Nanobody substitutions against an RNase H type-1 domain-containing protein

Target, an RNase H type-1 domain-containing protein: MQDSVNIYTDGSSSYNKGKVGSGAVLVSKEGNIIAEISKSVDKPGLIKYNNVAGEILACCYGIEEAIKLGYNQAIVYIDYIGLIHWYEGTWSARNILSKTYINMIREYQKVIDINFVKVKSHSNDKWNDYADNLAKKSINI

Starting nanobody, numbered sequentially rather than by an antibody scheme: QLQLVESGGGLVQAGGSMRLSCAASRNVDLIYSGWHRQAPGKQRELVAKIAIGRTNYADSVKGRFTISRDNTKNTVYLQMNSLKVEDTAVYYCAAFDSEPVGLYWGQGTQVTVSS

A model of the two together, with the target as the first chain:
């Protein structure tokens, strides 16, 4: 079994439905799908964060799945650069969402090594699109 | 909060065997469990961990220790065979839980291996 797993994440939102969606796909180094996550949250307080809330939750769901499956390392490919800046401390975490995100990542890091990679749209393609589709499916858009 | 209770420690001669148990306070499926140990004057170190379909061991215990889980009893076990004096430590059970998210520890059980 592999020591690390690649996690691709994306978020979605629908103001009309008041829903935030999270999509994540866990992929082996060989390019095989290990797990898929497509989950929505019906919390009105999250919609003001749009798809950023969805991507934060997708990150958390994906890392928790990697922990559950016993991986030692998660390489998390993200679209929203703010997740990296908050993690690195280069942006101030001033709201409950970003503070919660940082706290959750710190707890995960006690049991799994986490590396974040910012994804450039022209270079990656299918797994980012896959996660985007999972996020949209979770809120039926 | 999740509570973990270790049992099974004590005194044993080198070459002997011992089984540790870690019982969880809730009837929930633990997603990650492990055993750590801390010898006098040393940092706490991972001994063994178990997740769904996977186990991992520190090099120093491979082939001698076996971690297992009984989901029906919410209990994780550490079978320790061919014990050595250097295995003497306080052994701590750890489990990761998401309600709330965090790593939870037991209070520890002493294992002493005499020559």
């Amino acid at each position: 079994m592999q020591d690390s797993v690649n996690i691709y994440t994306d978020g979605s939102s629908s103001y009309n439905k008041g829903k935030v969606g999270s999509g994540a796909v866990l992929v082996s180094k060989e390019g095989n799908i290990i797990a898929e996550i497509s989950k929505s949250v019906d919390k009105p307080g999250l919609i003001k964060y749009n798809n950023v809330a969805g991507e934060i939750l997708a990150c958390c769901y994906g890392i928790e799945e990697a922990i559950k499956l016993g991986y030692n390392q998660a390489i998390v490919y993200i679209d929203y650069i703010g997740l990296i800046h908050w993690y690195e401390g280069t942006w101030s975490a001033r709201n409950i969402l970003s503070k919660t995100y940082i706290n959750m990542i710190r707890e995960y890091q006690k049991v799994i090594d986490i590396n974040f990679v910012k994804v450039k749209s022209h270079s990656n393609d299918k797994w980012n699109d896959y996660a985007d589709n999972l996020a949209k499916k979770s809120i039926n858009i | 909060q999740l509570q973990l209770v270790e049992s099974g420690g004590g005194l044993v001669q080198a070459g002997g065997s011992m089984r540790l148990s870690c019982a969880a306070s809730r009837n929930v499926d633990l997603i990650y469990s492990g055993w750590h140990r801390q010898a006098p004057g040393k940092q706490r170190e991972l001994v063994a961990k178990i997740a769904i379909g996977r186990t991992n061991y520190a090099d120093s215990v491979k082939g001698r220790f076996t971690i297992s889980r009984d989901n029906t009893k919410n209990t994780v076990y550490l079978q320790m065979n061919s014990l050595k004096v250097e295995d003497t430590a306080v052994y701590y059970c750890a489990a990761f839980d998401s309600e709330p998210v965090g790593l939870y520890w037991g209070q520890g059980t002493q294992v002493t291996v005499s020559s």

Every structure and outcome here is a model's prediction, and none is an experimental measurement.

Round 1. The substitution is glycine 102 to lysine in the binder's CDR3, where Gly102 only grazes target Glu107. With it, the binder's predicted hold on the target tightens greatly, and the variant becomes the incumbent. Lys102 still only grazes Glu107, but elsewhere binder Ile31 now rests on target Glu64 and Ile67, and binder Lys49 hydrogen-bonds to the backbone of target Tyr71. A positive charge near the glutamate or a less flexible loop may help, though the lysine's own contacts do not explain so large a gain.

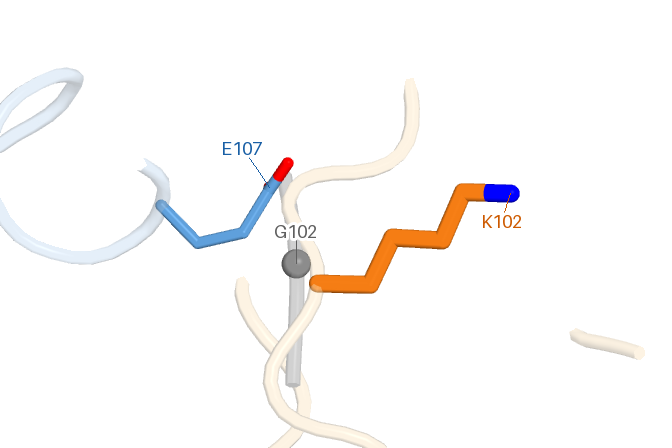
Glycine 102 to lysine beside target Glu107, with the old residue in gray, the new side chain in orange and the target in blue. Throughout, dashed lines are the polar contacts of just the one model drawn; a bond that most other predictions lack is treated as absent in the text.

Round 2. The substitution is tyrosine 32 to tryptophan in CDR1, where Tyr32 lies against target Val111. Adding it should make binding tighter, and it joins Lys102 in the incumbent. Trp32 reaches target Ile67 as well as Val111. Binder Phe96 also picks up Ile67, while binder Ile31 leaves target Glu64. The larger ring probably covers these hydrophobic helix residues more fully.

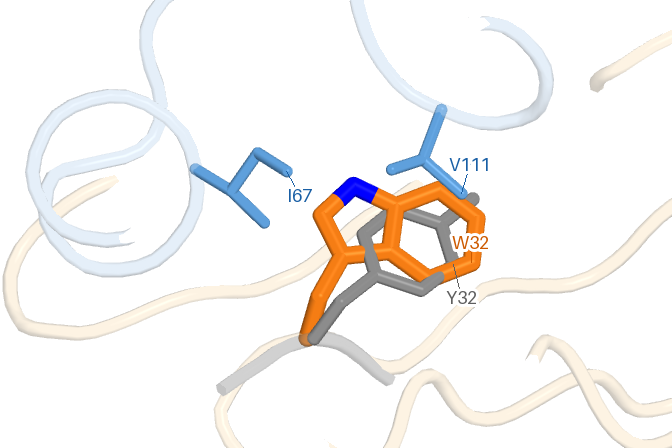
Tyrosine 32 to tryptophan, with target Ile67 and Val111.

Round 3. The substitutions are arginine 54 to glutamine and asparagine 56 to tyrosine, both in CDR2. Arg54 forms a salt bridge with target Asp3, lies against Gly70 and Tyr71, and hydrogen-bonds to Tyr71, while binder Asn56 brushes target Gly70 and Asn72. Modelled binding under the pair is impaired, and the incumbent stays. Gln54 rests on Gly70 and bonds to its backbone but lacks the Asp3 and Tyr71 contacts, and Tyr56 only skims Asn72. The lost salt bridge is a plausible cause, although neither substitution is isolated.

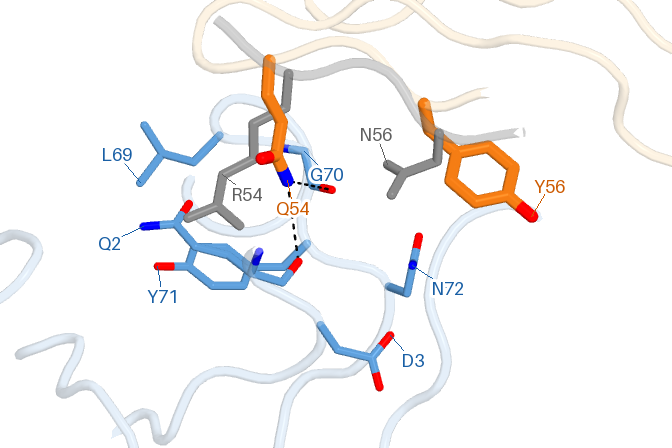
Arginine 54 to glutamine and asparagine 56 to tyrosine, with target residues including Asp3, Gly70, Tyr71 and Asn72.

Round 4. Arginine 54 to glutamine now comes with phenylalanine 96 to histidine in CDR3. Arg54 engages target Asp3, Gly70 and Tyr71, and binder Phe96 sits against target Ile67, Glu107, Tyr108 and Val111. The pair is predicted to be highly detrimental to binding relative to the incumbent, and is dropped. The variant cannot be placed reliably on the target. A smaller, more polar ring on a largely hydrophobic patch may compound the loss of the arginine, but the effects cannot be separated.

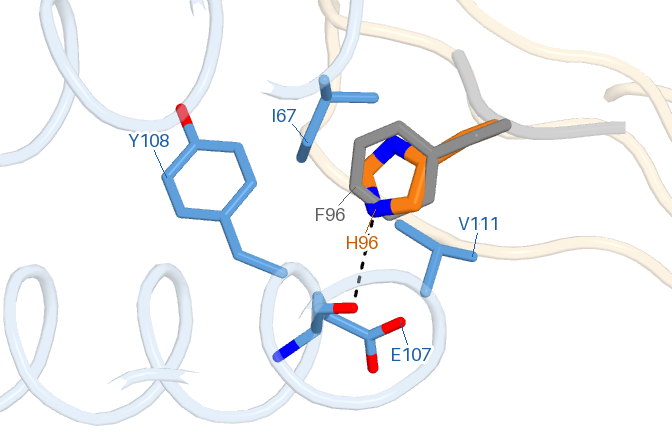
Phenylalanine 96 to histidine, with target Ile67, Glu107, Tyr108 and Val111.

Round 5. The substitutions are isoleucine 52 to leucine in CDR2 and leucine 103 to threonine in CDR3. Ile52 leans on target Lys68, and their backbones share a hydrogen bond. Binder Leu103 covers target Lys110 and Val111 and bonds through its backbone to Glu107. The pair is expected to lower affinity sharply and is not kept. Leu52 meets target Ile67 instead of Lys68, and Thr103 makes no lasting contact. This suggests a shifted binding arrangement, which either substitution could cause.

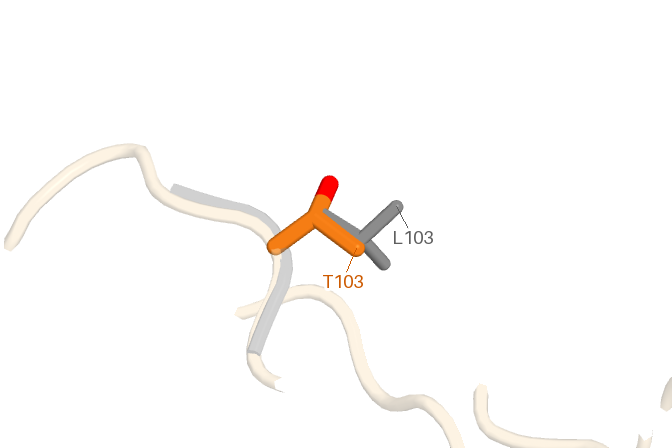
Leucine 103 to threonine, with the old binder laid onto the new pose and no target residue near enough to draw.

Round 6. The substitution is valine 101 to alanine in CDR3, where Val101 touches target Met104, Glu107 and Tyr108. Carrying it, the binder forms a predicted interaction that roughly matches that of the incumbent, which stays. Ala101 retains only Tyr108, and binder Phe96 loses target Ile67. The valine's extra reach appears to contribute little.

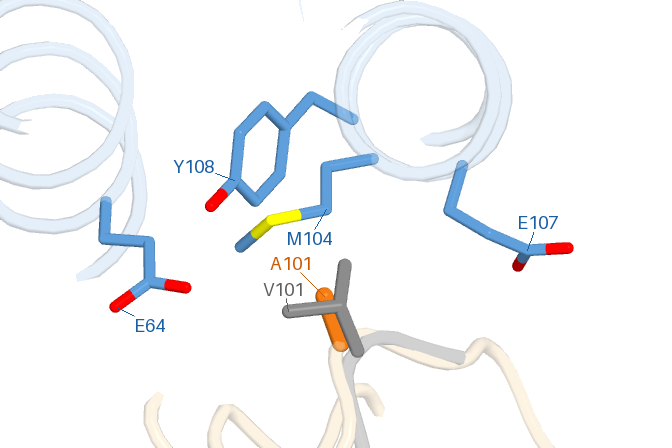
Valine 101 to alanine, with target Glu64, Met104, Glu107 and Tyr108.

Round 7. The substitution is lysine 102 to tyrosine, at the CDR3 position that grazes target Glu107. With it, the modelled hold on the target loosens, so Lys102 remains. Tyr102 actually makes fuller contact with Glu107 than the lysine does. A positive charge may be worth more beside this acidic residue than an aromatic ring pressed against it.

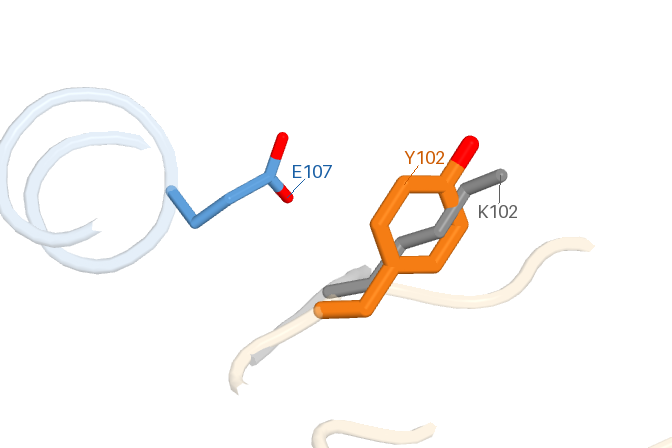
Lysine 102 to tyrosine, with target Glu107.

Round 8. The substitution is arginine 54 to methionine, replacing the CDR2 side chain that pairs with target Asp3 and contacts Gly70 and Tyr71. Adding it should make binding much weaker, and the incumbent stands. No dependable bound arrangement emerges. Methionine is long and flexible but cannot reproduce the salt bridge or donate a side-chain hydrogen bond, so the arginine's charged head is probably what matters.

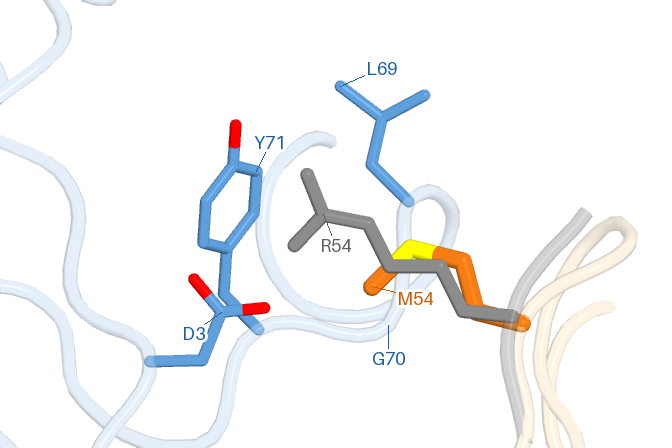
Arginine 54 to methionine, laid onto the earlier design's pose, with target Asp3, Leu69, Gly70 and Tyr71.

Round 9. The substitution is leucine 103 to histidine in CDR3. Leu103 rests on target Lys110 and Val111, with its backbone bonded to Glu107. Computed binding under this change is severely impaired, and the leucine is retained. The variant's position on the target is too uncertain to assign contacts. A flat, polar ring likely suits the valine and the lysine's hydrocarbon stem less well than an aliphatic side chain does.

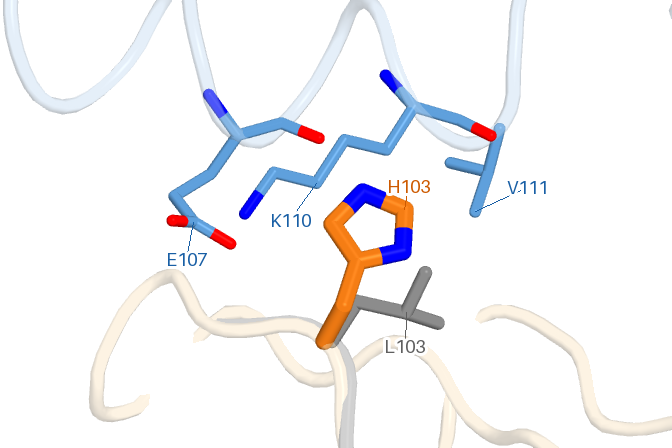
Leucine 103 to histidine, laid onto the earlier design's pose, with target Glu107, Lys110 and Val111.

Round 10. The substitution is isoleucine 31 to leucine in CDR1, where Ile31 lies against target Ile67 and Lys68. It is predicted to be detrimental to binding relative to the incumbent, and is set aside. Leu31 keeps both partners and adds target Glu64, so the contacts do not explain the decline. Isoleucine's branching near the backbone may simply fit better.

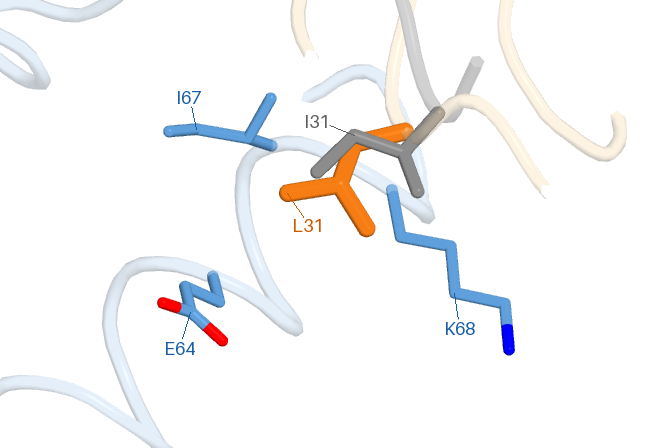
Isoleucine 31 to leucine, with target Glu64, Ile67 and Lys68.

Round 11. The substitution is valine 28 to alanine, at a CDR1 position with no persistent target contact. It is expected to leave affinity essentially intact, and the incumbent is unchanged. Ala28 likewise stays clear of the target, though binder Ile31 gains a contact with target Glu64. Position 28 seems to lie outside the working interface.

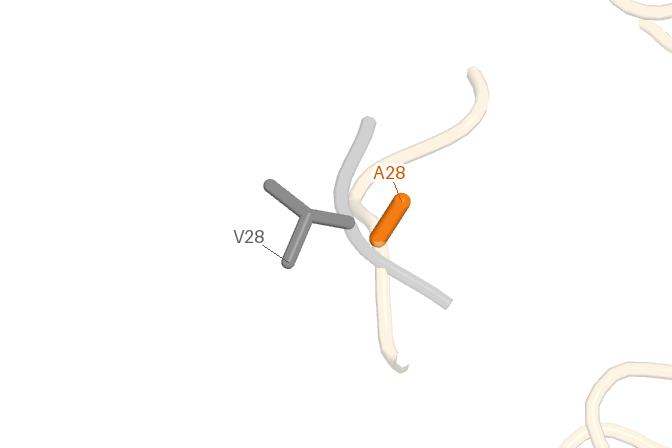
Valine 28 to alanine, with no target residue near enough to draw.

Round 12. The substitutions are isoleucine 31 to leucine and isoleucine 52 to phenylalanine. Binder Ile31 touches target Ile67 and Lys68, and binder Ile52 leans on Lys68 and bonds to it backbone to backbone. Carrying both, the binder forms a predicted interaction far weaker than that of the incumbent, which stays. The model finds no trustworthy placement for it. Since Leu31 alone costs less, Phe52 probably adds to the damage, perhaps by crowding the close approach of the backbones.

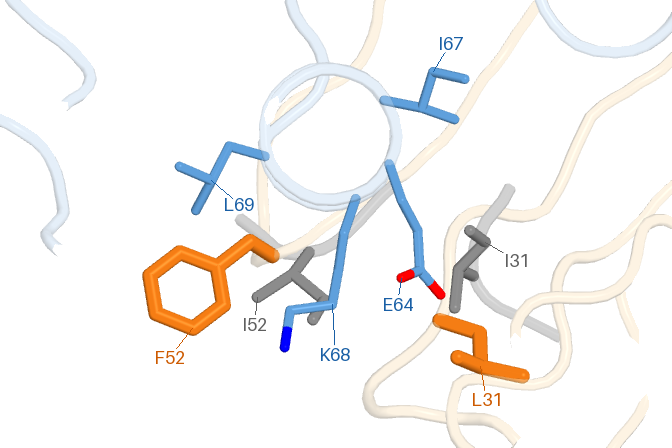
Isoleucine 31 to leucine and isoleucine 52 to phenylalanine, with target Glu64, Ile67, Lys68 and Leu69.

Round 13. The substitutions are isoleucine 52 to glycine and asparagine 56 to aspartate in CDR2. Ile52 has its packing and backbone bond with target Lys68, and binder Asn56 lightly brushes target Gly70 and Asn72. With the pair, the predicted hold on the target tightens, and both enter the incumbent. Gly52 keeps the backbone bond without a side chain, and Asp56 hydrogen-bonds to target Asn72. In CDR3, Ser98 now rests on target Glu64 and hydrogen-bonds to it. Less bulk at 52, the new bond at 56 or both may seat the binder better, and neither can take sole credit.

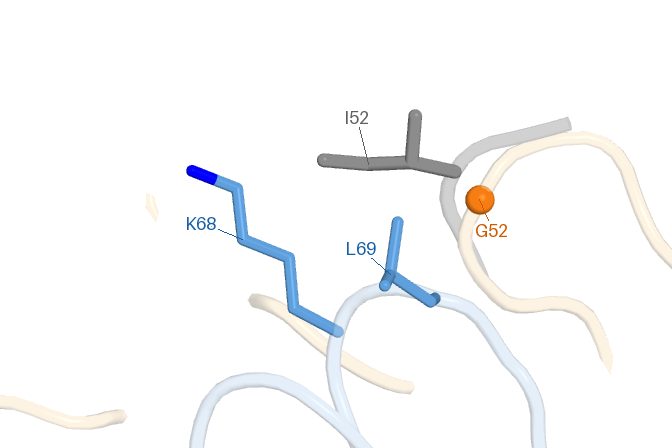
Isoleucine 52 to glycine, with target Lys68 and Leu69.

Round 14. The substitution is proline 100 to glutamate in CDR3, where Pro100 has no stable target contact. Adding it should make binding about the same, and it is not carried forward. Glu100 finds no partner either. Binder Ser98 loses its hydrogen bond to target Glu64, and binder Val101 slips off target Glu107, which suggests that neither contact is essential.

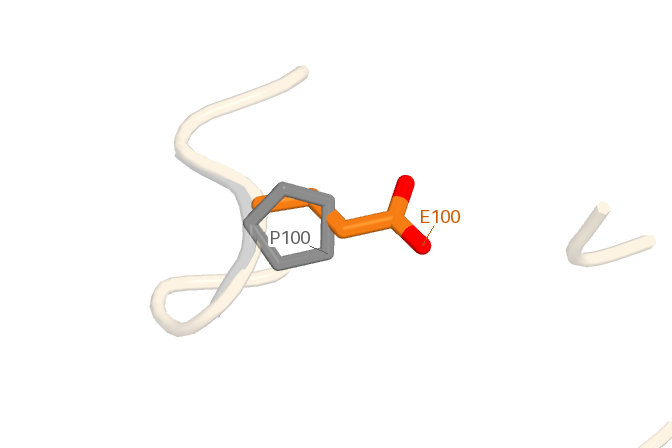
Proline 100 to glutamate, with no target residue within drawing range.

Round 15. Glycine 53 to aspartate in CDR2 accompanies proline 100 to glutamate, and neither original residue keeps steady contact with the target. Predicted binding under the pair is roughly preserved, and the incumbent stays. Neither acid engages the target, and the same Ser98 and Val101 contacts disappear as in round 14. By that comparison, Asp53 appears to change little despite lying between contacting residues.

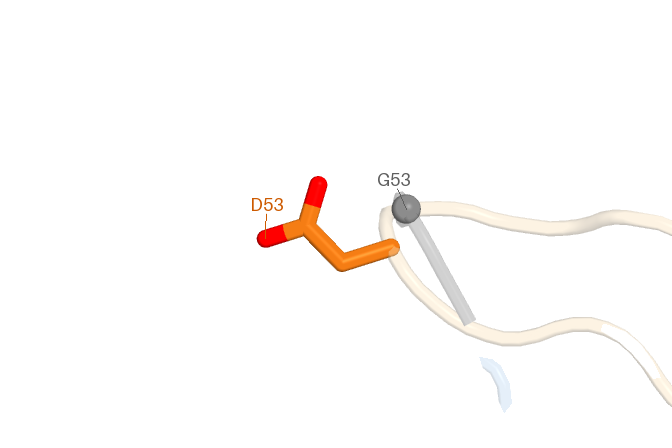
Glycine 53 to aspartate, with no target residue close enough to show.

Round 16. The substitution is lysine 49 to threonine in CDR2. Lys49 hydrogen-bonds to the target backbone at Gly70 and Tyr71, and also to target Asn72. The change is expected to lower affinity greatly and is rejected. Thr49 has no lasting target contact, probably because it is too short to reach the loop that the lysine's amino group engages.

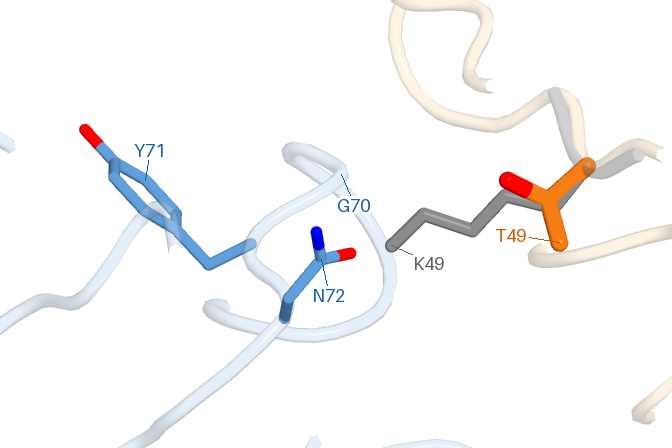
Lysine 49 to threonine, with target Gly70, Tyr71 and Asn72.

The best design is the incumbent from round 13, carrying Trp32, Gly52, Asp56 and Lys102. It is predicted to bind far better than the starting nanobody, and its interface is modelled with confidence.

Final sequence: QLQLVESGGGLVQAGGSMRLSCAASRNVDLIWSGWHRQAPGKQRELVAKIAGGRTDYADSVKGRFTISRDNTKNTVYLQMNSLKVEDTAVYYCAAFDSEPVKLYWGQGTQVTVSS

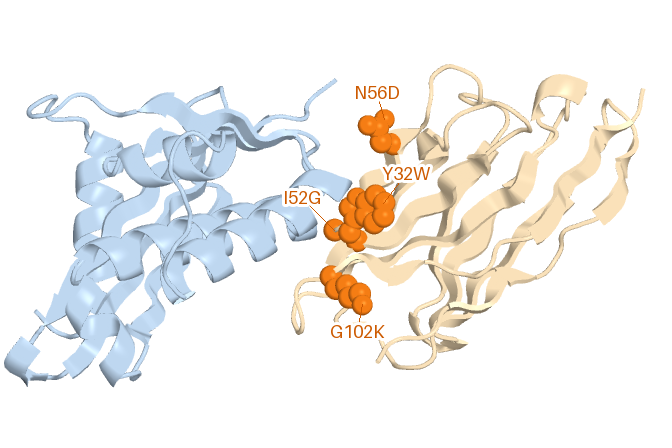
The whole final complex, with the target in pale blue, the binder in pale orange and the side chains that differ from the start as orange spheres.

The predictions favor a binder that meets the target's loops with polar groups and its helices mainly with hydrophobic ones. The loops call for long, positively charged side chains: binder Lys49 for target Gly70 to Asn72, and binder Arg54 for target Asp3. Nearby, the binder's Gly52 and Asp56 are favored as a pair, keeping a backbone bond to target Lys68 and adding a hydrogen bond to Asn72.

On the helices, the favored binder sets Trp32 over target Ile67 and Val111, Ile31 against target Ile67 and Lys68, and an aliphatic Leu103 on target Lys110 and Val111. It keeps the aromatic Phe96 on target Tyr108 and Val111, although that residue is never tested alone. Near target Glu107, lysine at binder position 102 is preferred to glycine or tyrosine. Binder positions 28, 53, 100 and 101 tolerate the substitutions tried without benefiting from them.

The predictions argue against uncharged replacements at binder positions 49 and 54, polar residues at 103, leucine at 31 and, less certainly, a bulky ring at 52 or histidine at 96. Added contact alone is a poor guide here, since Leu31 and Tyr102 both touch more of the target yet lower predicted affinity.